The target is a DUF2171 domain-containing protein from an unclassified Bosea.

Target sequence: MQRAHGAIPTGTWAPDGPLPISGGLDGEQAMMFVEQIKEGQRVIGSDGGHVGTVDALSGQLIKLKKNDPESGGAHHYLDLALVVALDDDTIKLIVPAAEAKERWSEAAE

Starting nanobody, with residues numbered sequentially: QVQLQESGGGLVQAGGSLRLSCAASGSSVSYLTMGWYRQAPGKLRELVAAINKDGDIVYADSVKGRFTISRDNAKNTVYLQMNSLKAEDTAVYYCNANESRSLAILQYWGQGTQVTVSS

Here is the predicted structure of the unmutated complex.
Amino acid sequence: MQRAHGAIPTGTWAPDGPLPISGGLDGEQAMMFVEQIKEGQRVIGSDGGHVGTVDALSGQLIKLKKNDPESGGAHHYLDLALVVALDDDTIKLIVPAAEAKERWSEAAE
Amino acid sequence: QVQLQESGGGLVQAGGSLRLSCAASGSSVSYLTMGWYRQAPGKLRELVAAINKDGDIVYADSVKGRFTISRDNAKNTVYLQMNSLKAEDTAVYYCNANESRSLAILQYWGQGTQVTVSS
């Protein structure tokens, strides 16, 4: 993943940890980061609880894999507005995992 | 592009109150997930509070009951009301916005505003 470099920290940021701001060397790029939503990212609640694994993006919804242990054999969909933070491996939601599962919907395929 | 400008930081006595403001331009805060992060010297930056377009709100456990995030769509501004301030709240506070695009999230950051809580 390419973002404003985390020259001082070992990584750019983690879902539960804040990103240290790089100094003036890359100030323009430190003001904006692009994070891709990709198949295989792990989706966690605000409490760190597991919700699912990204299968794809379908419009403004994150489609979760049906073969994830928490999916009960069905695809589930979460509103992209629930995302509060993400990196290459992880998407963190603004609500706890249990609440996310109360809000998700099953796909009509 | 979204630009964020924090203000309202300063020196305040323990037990006091302060309100931070984050003025946004380039997009409406009503369509964004807006957040406040803070970073104290020698610590990693941590999430303090966030609010999404649907009104879902999260707070760090350390600030629940003392801090309130809110937004004013007419002023395109997000606020962090900080009450019952403690020395451990001393940090640079950063405004953050997440904008959904196609297959990505664009994350925007302000320059930060210093909050110092004295005993």
């Amino acid at each position: 993943m390419q973002r404003a470099h985390g020259a001082i920290p070992t990584g750019t940021w983690a879902p539960d940890g804040p990103l240290p701001i790089s100094g003036g060397l890359d100030g323009e790029q430190a003001m904006m980061f692009v994070e891709q939503i990709k198949e295989g990212q792990r989706v966690i609640g605000s409490d760190g609880g597991h919700v699912g694994t990204v299968d794809a993006l379908s419009g403004q919804l994150i489609k979760l894999k049906k073969n994830d242990p928490e999916s009960g054999g069905a695809h589930h969909y979460l509103d992209l507005a629930l995302v509060v933070a993400l990196d290459d491996d992880t998407i963190k939601l603004i609500v706890p995992a249990a609440e996310a599962k109360e809000r998700w919907s099953e796909a009509a395929e | 592009q979204v630009q964020l400008q924090e203000s309202g930081g300063g020196l305040v006595q323990a037990g006091g109150s302060l309100r931070l403001s984050c003025a946004a331009s380039g997009s409406s805060v009503s369509y964004l997930t807006m957040g406040w992060y803070r970073q104290a010297p020698g610590k990693l930056r941590e999430l303090v509070a966030a609010i999404n377009k649907d009104g879902d709100i999260v707070y760090a456990d350390s600030v629940k009951g003392r801090f309130t995030i809110s937004r004013d769509n007419a002023k395109n501004t997000v606020y962090l009301q900080m009450n019952s301030l403690k020395a451990e709240d001393t940090a640079v506070y950063y405004c953050n916005a997440n904008e959904s695009r196609s297959l990505a999230i664009l994350q925007y950051w302000g320059q930060g505003t210093q909050v110092t809580v004295s005993s």

All structures and binding changes described here are computed predictions, with no laboratory measurement behind them.

## Design 1: N98L

Problem: The nanobody's N98, in CDR3, hydrogen-bonds to the backbone of target V84. What happens when N98L removes that polar group?

Solution: The design scores above the start and becomes the parent. The pose shifts, and L98 packs against target V83 and V84. A compact nonpolar side chain probably suits these valines well enough to outweigh the lost bond.

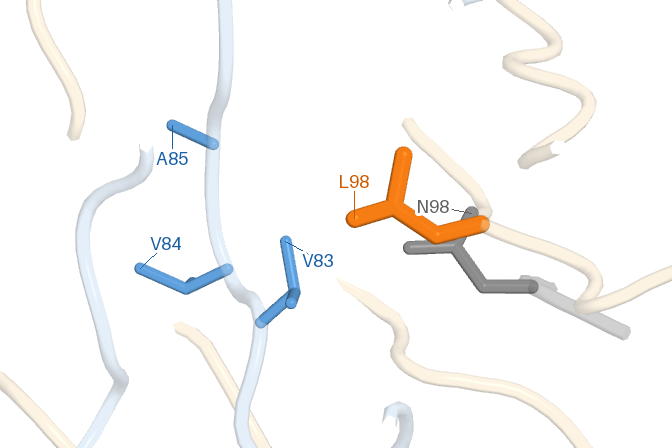
N98L beside target V83, V84 and A85, with the old side chain gray, the new one orange and target residues blue. Dashes in these pictures mark polar contacts in a single prediction; the text follows the consensus of the predictions, so the two can differ.

## Design 2: A50I, I51W, L103T

Problem: In CDR2, A50 grazes target V84 and I94, and I51 grazes I94. In CDR3, L103 lies loosely by target Q36, I37 and L57. How do A50I, I51W and L103T fare together?

Solution: They score far below the parent and are dropped. No reliable pose emerges, so contacts cannot explain the loss, though the added CDR2 bulk may not fit.

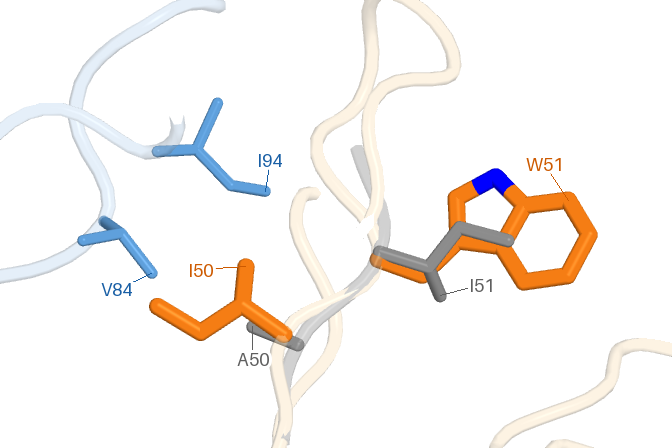
A50I and I51W laid onto the parent's pose, near target V84 and I94.

## Design 3: S100T, L106I, Y108W

Problem: CDR3 residues S100, L106 and Y108 rest on target L80, V34 and M32, respectively. What do the conservative mutations S100T, L106I and Y108W do?

Solution: Predicted binding is about unchanged, and the parent stays. T100 and W108 keep the same partners, while I106 moves to target M32. Similar chemistry seems to give equivalent packing.

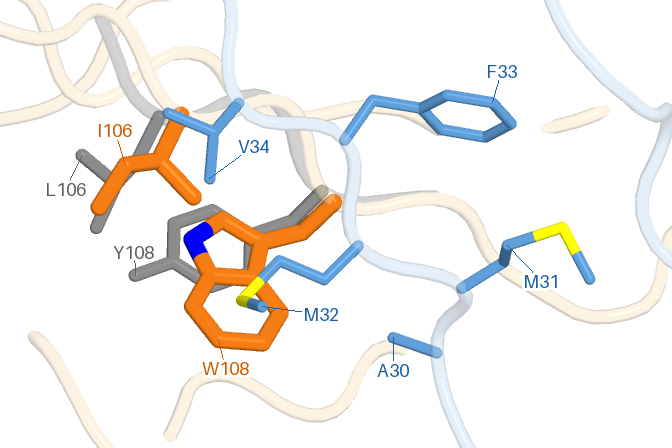
L106I and Y108W along target A30 to V34.

## Design 4: L98K, S100P, I105M

Problem: L98 contacts target V83 and V84, and S100 contacts L80. I105 pairs its backbone with target E35 and packs against I37, L80, V83 and L86. What follows from L98K, S100P and I105M?

Solution: The combination is predicted to weaken binding and is discarded. In a shifted pose, K98 meets target F33, P100 only brushes Q60, and M105 lies against F33, L80 and A81. New hydrogen bonds form to target V84 and Q60, but the nanobody loses those from N52 to target A81 and Q107 to target F33. A charge beside the valines may be disruptive, although no mutation is isolated.

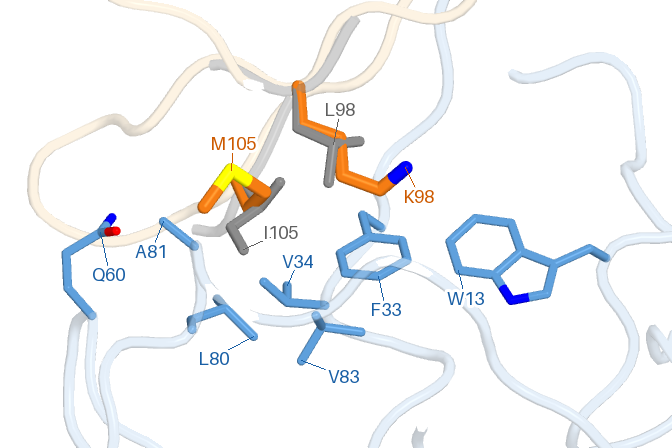
I105M and L98K near target F33, L80, A81 and V83, with the parent laid onto the new pose.

## Design 5: N52M, K53W, S102V

Problem: In CDR2, N52 hydrogen-bonds to the backbone of target A81 and touches I94, while K53 leans on A81. CDR3's S102 skims target L57, G59 and Q60. How does the more hydrophobic set N52M, K53W and S102V compare?

Solution: It scores far below the parent, which is retained. The nanobody docks differently, with M52 on target I94 and R103, W53 on D79, A81 and L82, and V102 barely reaching V34 and Q60. Methionine cannot reproduce asparagine's hydrogen bond, one plausible contributor.

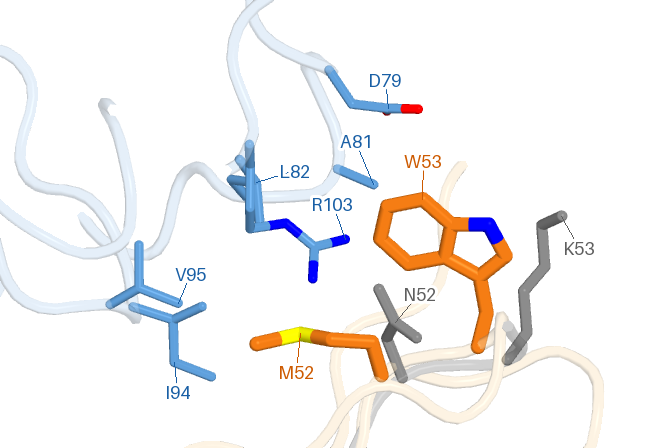
N52M and K53W near target D79, A81, I94 and R103, with the parent laid onto the new pose.

## Design 6: Q107Y

Problem: CDR3's Q107 packs against target F33, and their backbones hydrogen-bond. Does Q107Y change the picture?

Solution: The design scores level with the parent and is not kept. Y107 preserves those interactions, adds packing with target E35 and L86, and hydrogen-bonds to the L86 backbone. The backbone pairing may matter more here than the side chain.

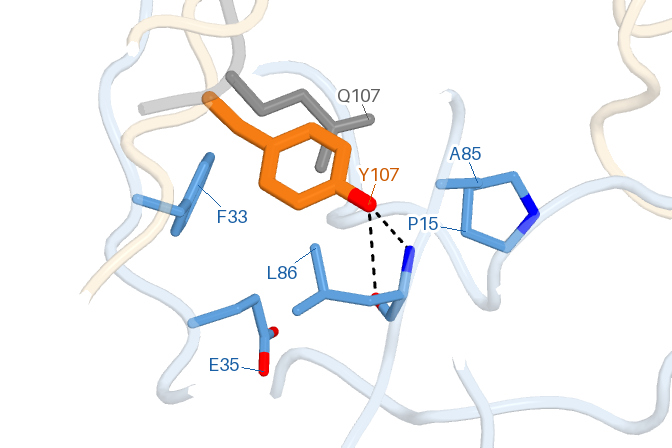
Q107Y with target F33, E35 and L86.

## Design 7: L103Y

Problem: L103 has only glancing contact with target Q36, I37 and L57. What does an aromatic ring do in L103Y?

Solution: Predicted binding hardly moves, so the parent stands. Y103 settles against target L57, a contact that apparently adds little.

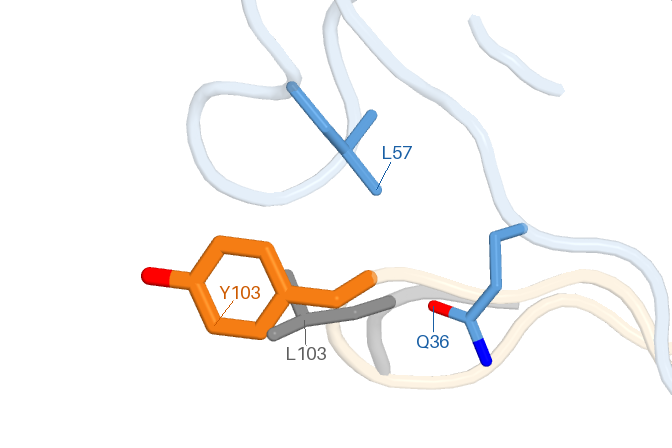
L103Y near target Q36 and L57.

## Design 8: Y108F

Problem: Y108 lies against target M32. What is the effect of removing its hydroxyl with Y108F?

Solution: The result matches the parent, which stays. F108 still covers target M32, and the nanobody's W109 picks up target W13. As with tryptophan in design 3, an aromatic ring seems sufficient.

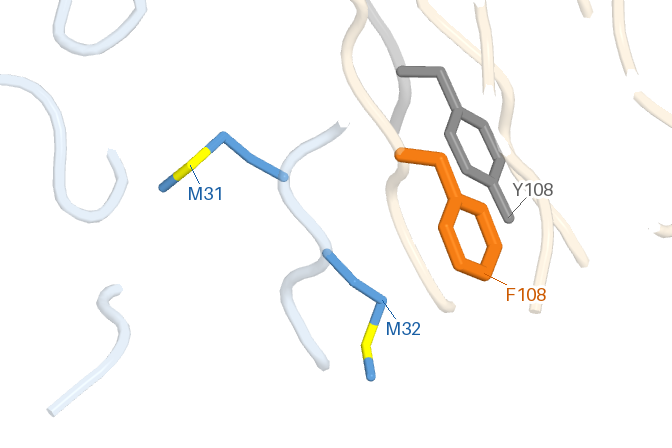
Y108F beside target M31 and M32.

## Design 9: L106I

Problem: L106 packs against target V34. How does L106I behave alone?

Solution: It scores on a par with the parent and is set aside. I106 again contacts target M32, suggesting that either hydrophobic partner on this strand will serve.

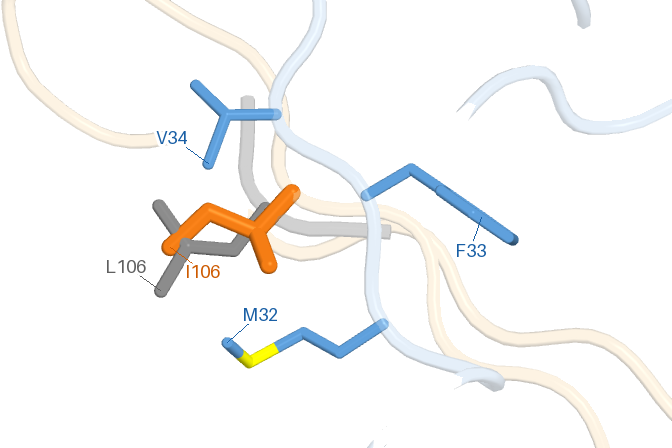
L106I beside target M32, F33 and V34.

## Design 10: K53R, V58E, S102E

Problem: In CDR2, K53 touches target A81 and V58 touches I94, while S102 sits loosely near target L57, G59 and Q60. What comes of K53R, V58E and S102E?

Solution: Together they are predicted to weaken binding greatly and are dropped. R53 gains a salt bridge to target D79, E58 contacts S46 and I94, and E102 grazes Q60. Pressing a carboxylate against the nonpolar I94 may cost more than the bridge returns, though the mutations' effects cannot be separated.

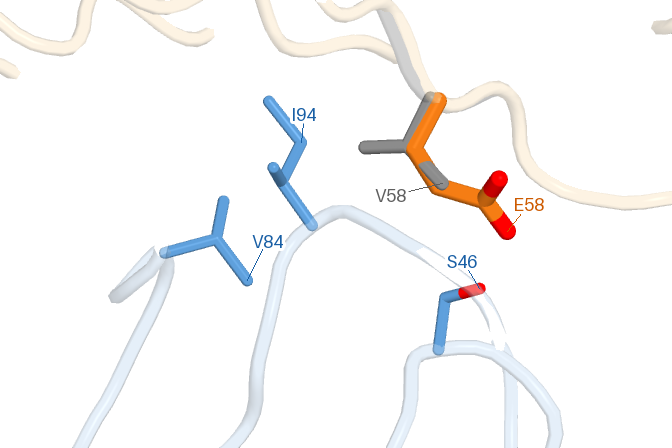
V58E among target S46, V84 and I94.

## Design 11: D56S

Problem: CDR2's D56 packs against target I94 and V95 and forms a salt bridge with R103, but also sits near the like-charged E99. Where does D56S leave the balance?

Solution: This single mutation scores far below the parent and is not kept. Its pose is too uncertain to read. The parent's contacts suggest that the salt bridge and packing outweigh any repulsion from target E99.

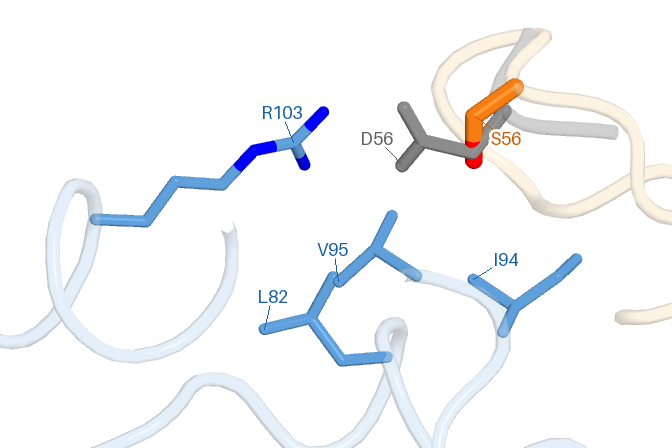
D56S laid onto the parent's pose, near target L82, I94, V95 and R103.

## Design 12: D54Y, L103Y, A104G

Problem: CDR2's D54 barely reaches target A81. In CDR3, L103 skims target Q36, I37 and L57, and A104 skims V34 to Q36 and L57. What do D54Y, L103Y and A104G do together?

Solution: They are predicted to strengthen binding, and this design becomes the parent. Y54 hydrogen-bonds to target D79 and packs against D79 and A81. Y103 rests on target V34, while G104 makes only light contact. The nanobody's T33 gains a hydrogen bond to the target A81 backbone and S102 meets target G59, although L98 loses target V83 and I105 loses target I37.

L103Y alone made no difference, which points to the other mutations or the combination. Replacing an acid with a hydrogen-bond donor beside target D79 is a plausible reason.

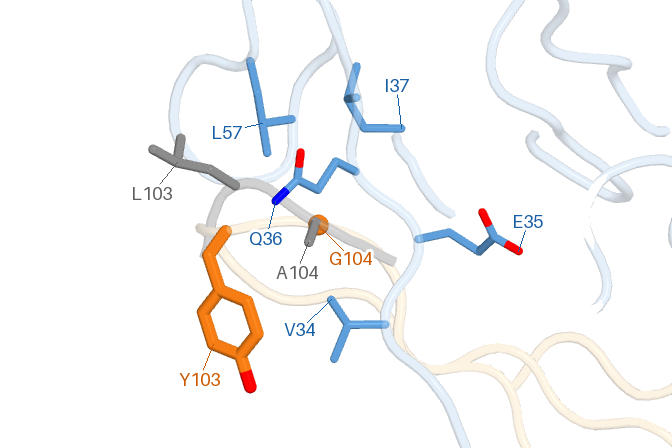
A104G and L103Y near target V34 to I37 and L57.

## Design 13: S102N

Problem: S102 now sits against target G59. Does the longer polar side chain of S102N matter?

Solution: No real change is predicted, and the parent is kept. N102 makes the same contact, so either small polar residue seems acceptable.

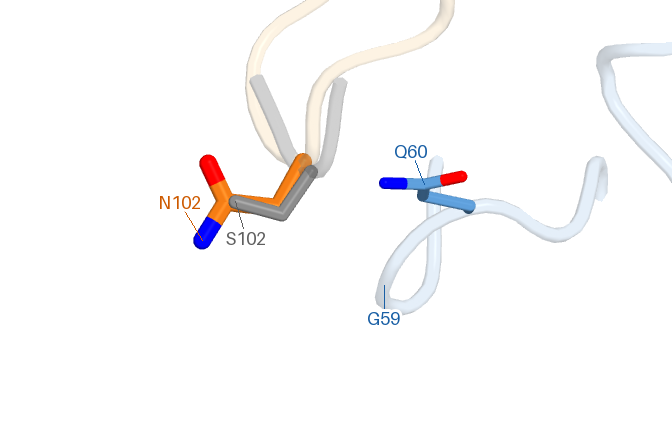
S102N beside target G59 and Q60.

## Design 14: T33S, D56F, S100N

Problem: CDR1's T33 hydrogen-bonds to the target A81 backbone, D56 bridges to target R103 while touching I94 and V95, and S100 contacts target L80. How do T33S, D56F and S100N fare?

Solution: The design falls far below the parent and is discarded. S33 loses the hydrogen bond, while N100 stays on target L80. F56 packs against target L82, I94, V95 and R103 but cannot form a salt bridge. Together with D56S, this suggests that the charge matters, though the other mutations may contribute.

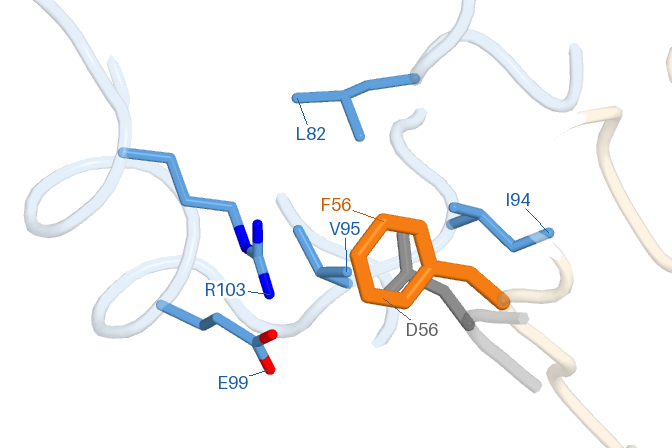
D56F among target L82, I94, V95, E99 and R103.

## Design 15: S100P

Problem: S100 rests on target L80. What happens when S100P alone constrains the CDR3 backbone?

Solution: It scores about even with the parent and is not carried forward. P100 keeps the contact and adds a backbone hydrogen bond to target Q60. Proline is tolerated in this parent, hinting that design 4's loss came from its other mutations.

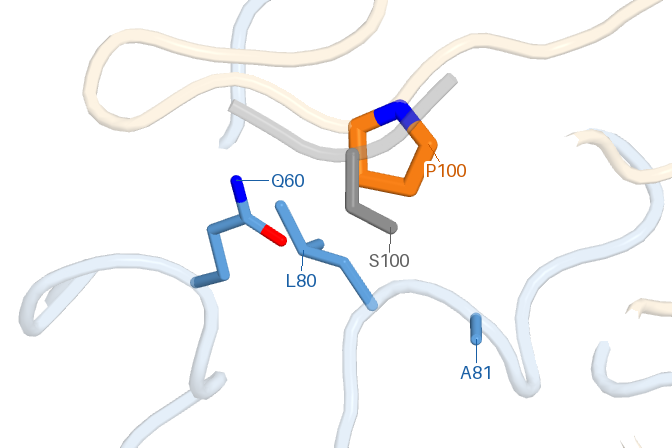
S100P near target Q60, L80 and A81.

## Design 16: N52S, L98F, R101Y

Problem: N52 hydrogen-bonds to target A81 and touches I94, L98 packs against target V84, and CDR3's R101 brushes target L57, G59, Q60 and L80. What is the result of N52S, L98F and R101Y?

Solution: Much weaker binding is predicted, so the parent remains. S52 keeps target I94 but loses the hydrogen bond, F98 spreads over target V84, A85 and L86, and Y101 stays peripheral. The nanobody's S102, Y103 and I105 lose their packing with target G59, V34 and L80, respectively. The missing bond or a ring that displaces CDR3 could be responsible.

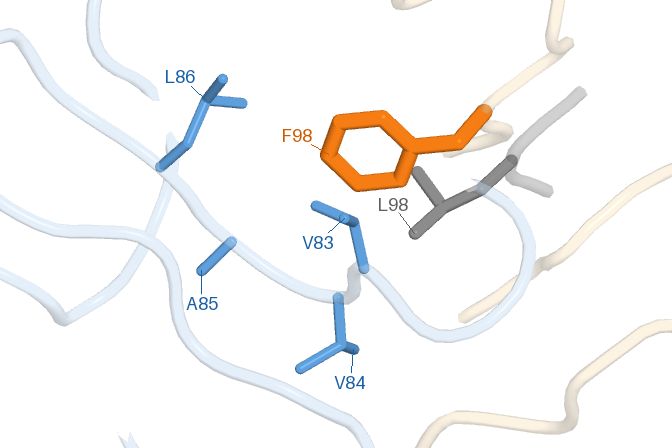
L98F beside target V83 to L86.

## What the predictions favor

The best overall is design 12, carrying D54Y, N98L, L103Y and A104G. It scores far above the start, and its interface is predicted with confidence.

Final sequence: QVQLQESGGGLVQAGGSLRLSCAASGSSVSYLTMGWYRQAPGKLRELVAAINKYGDIVYADSVKGRFTISRDNAKNTVYLQMNSLKAEDTAVYYCNALESRSYGILQYWGQGTQVTVSS

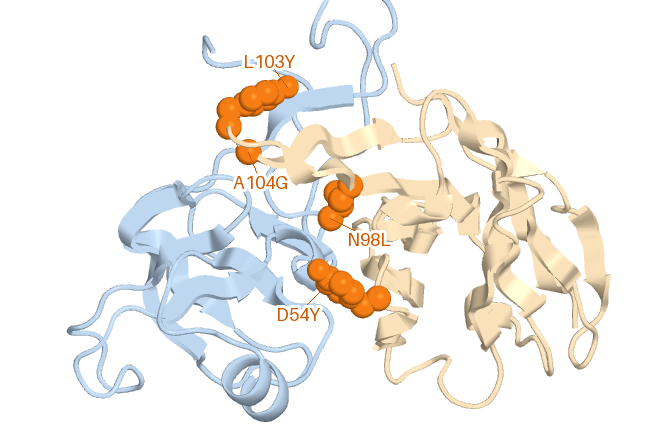
The final complex, with the target pale blue, the nanobody pale orange and side chains that differ from the start as orange spheres.

The predictions favor a nanobody whose I105, Q107 and W109 pair their backbones with target E35, F33 and M31. Side chains nearby have some freedom: leucine or isoleucine serves at 106, an aromatic at 108, and serine, threonine or proline at 100. Position 98 does best with a compact hydrophobe, leucine, against target V84.

CDR2 appears more demanding. The best-supported requirement is aspartate at 56, facing target R103. Evidence from combined mutations also favors N52 and T33 bonding to the target A81 backbone, tyrosine at 54 beside target D79, and a nonpolar V58 on target I94.

Above all, the predictions argue against removing D56. More tentatively, they disfavor replacing N52, adding bulk at 50 and 51, placing charges at 58 or 98, or putting a large ring at 98. Extra contacts alone often bring no predicted gain.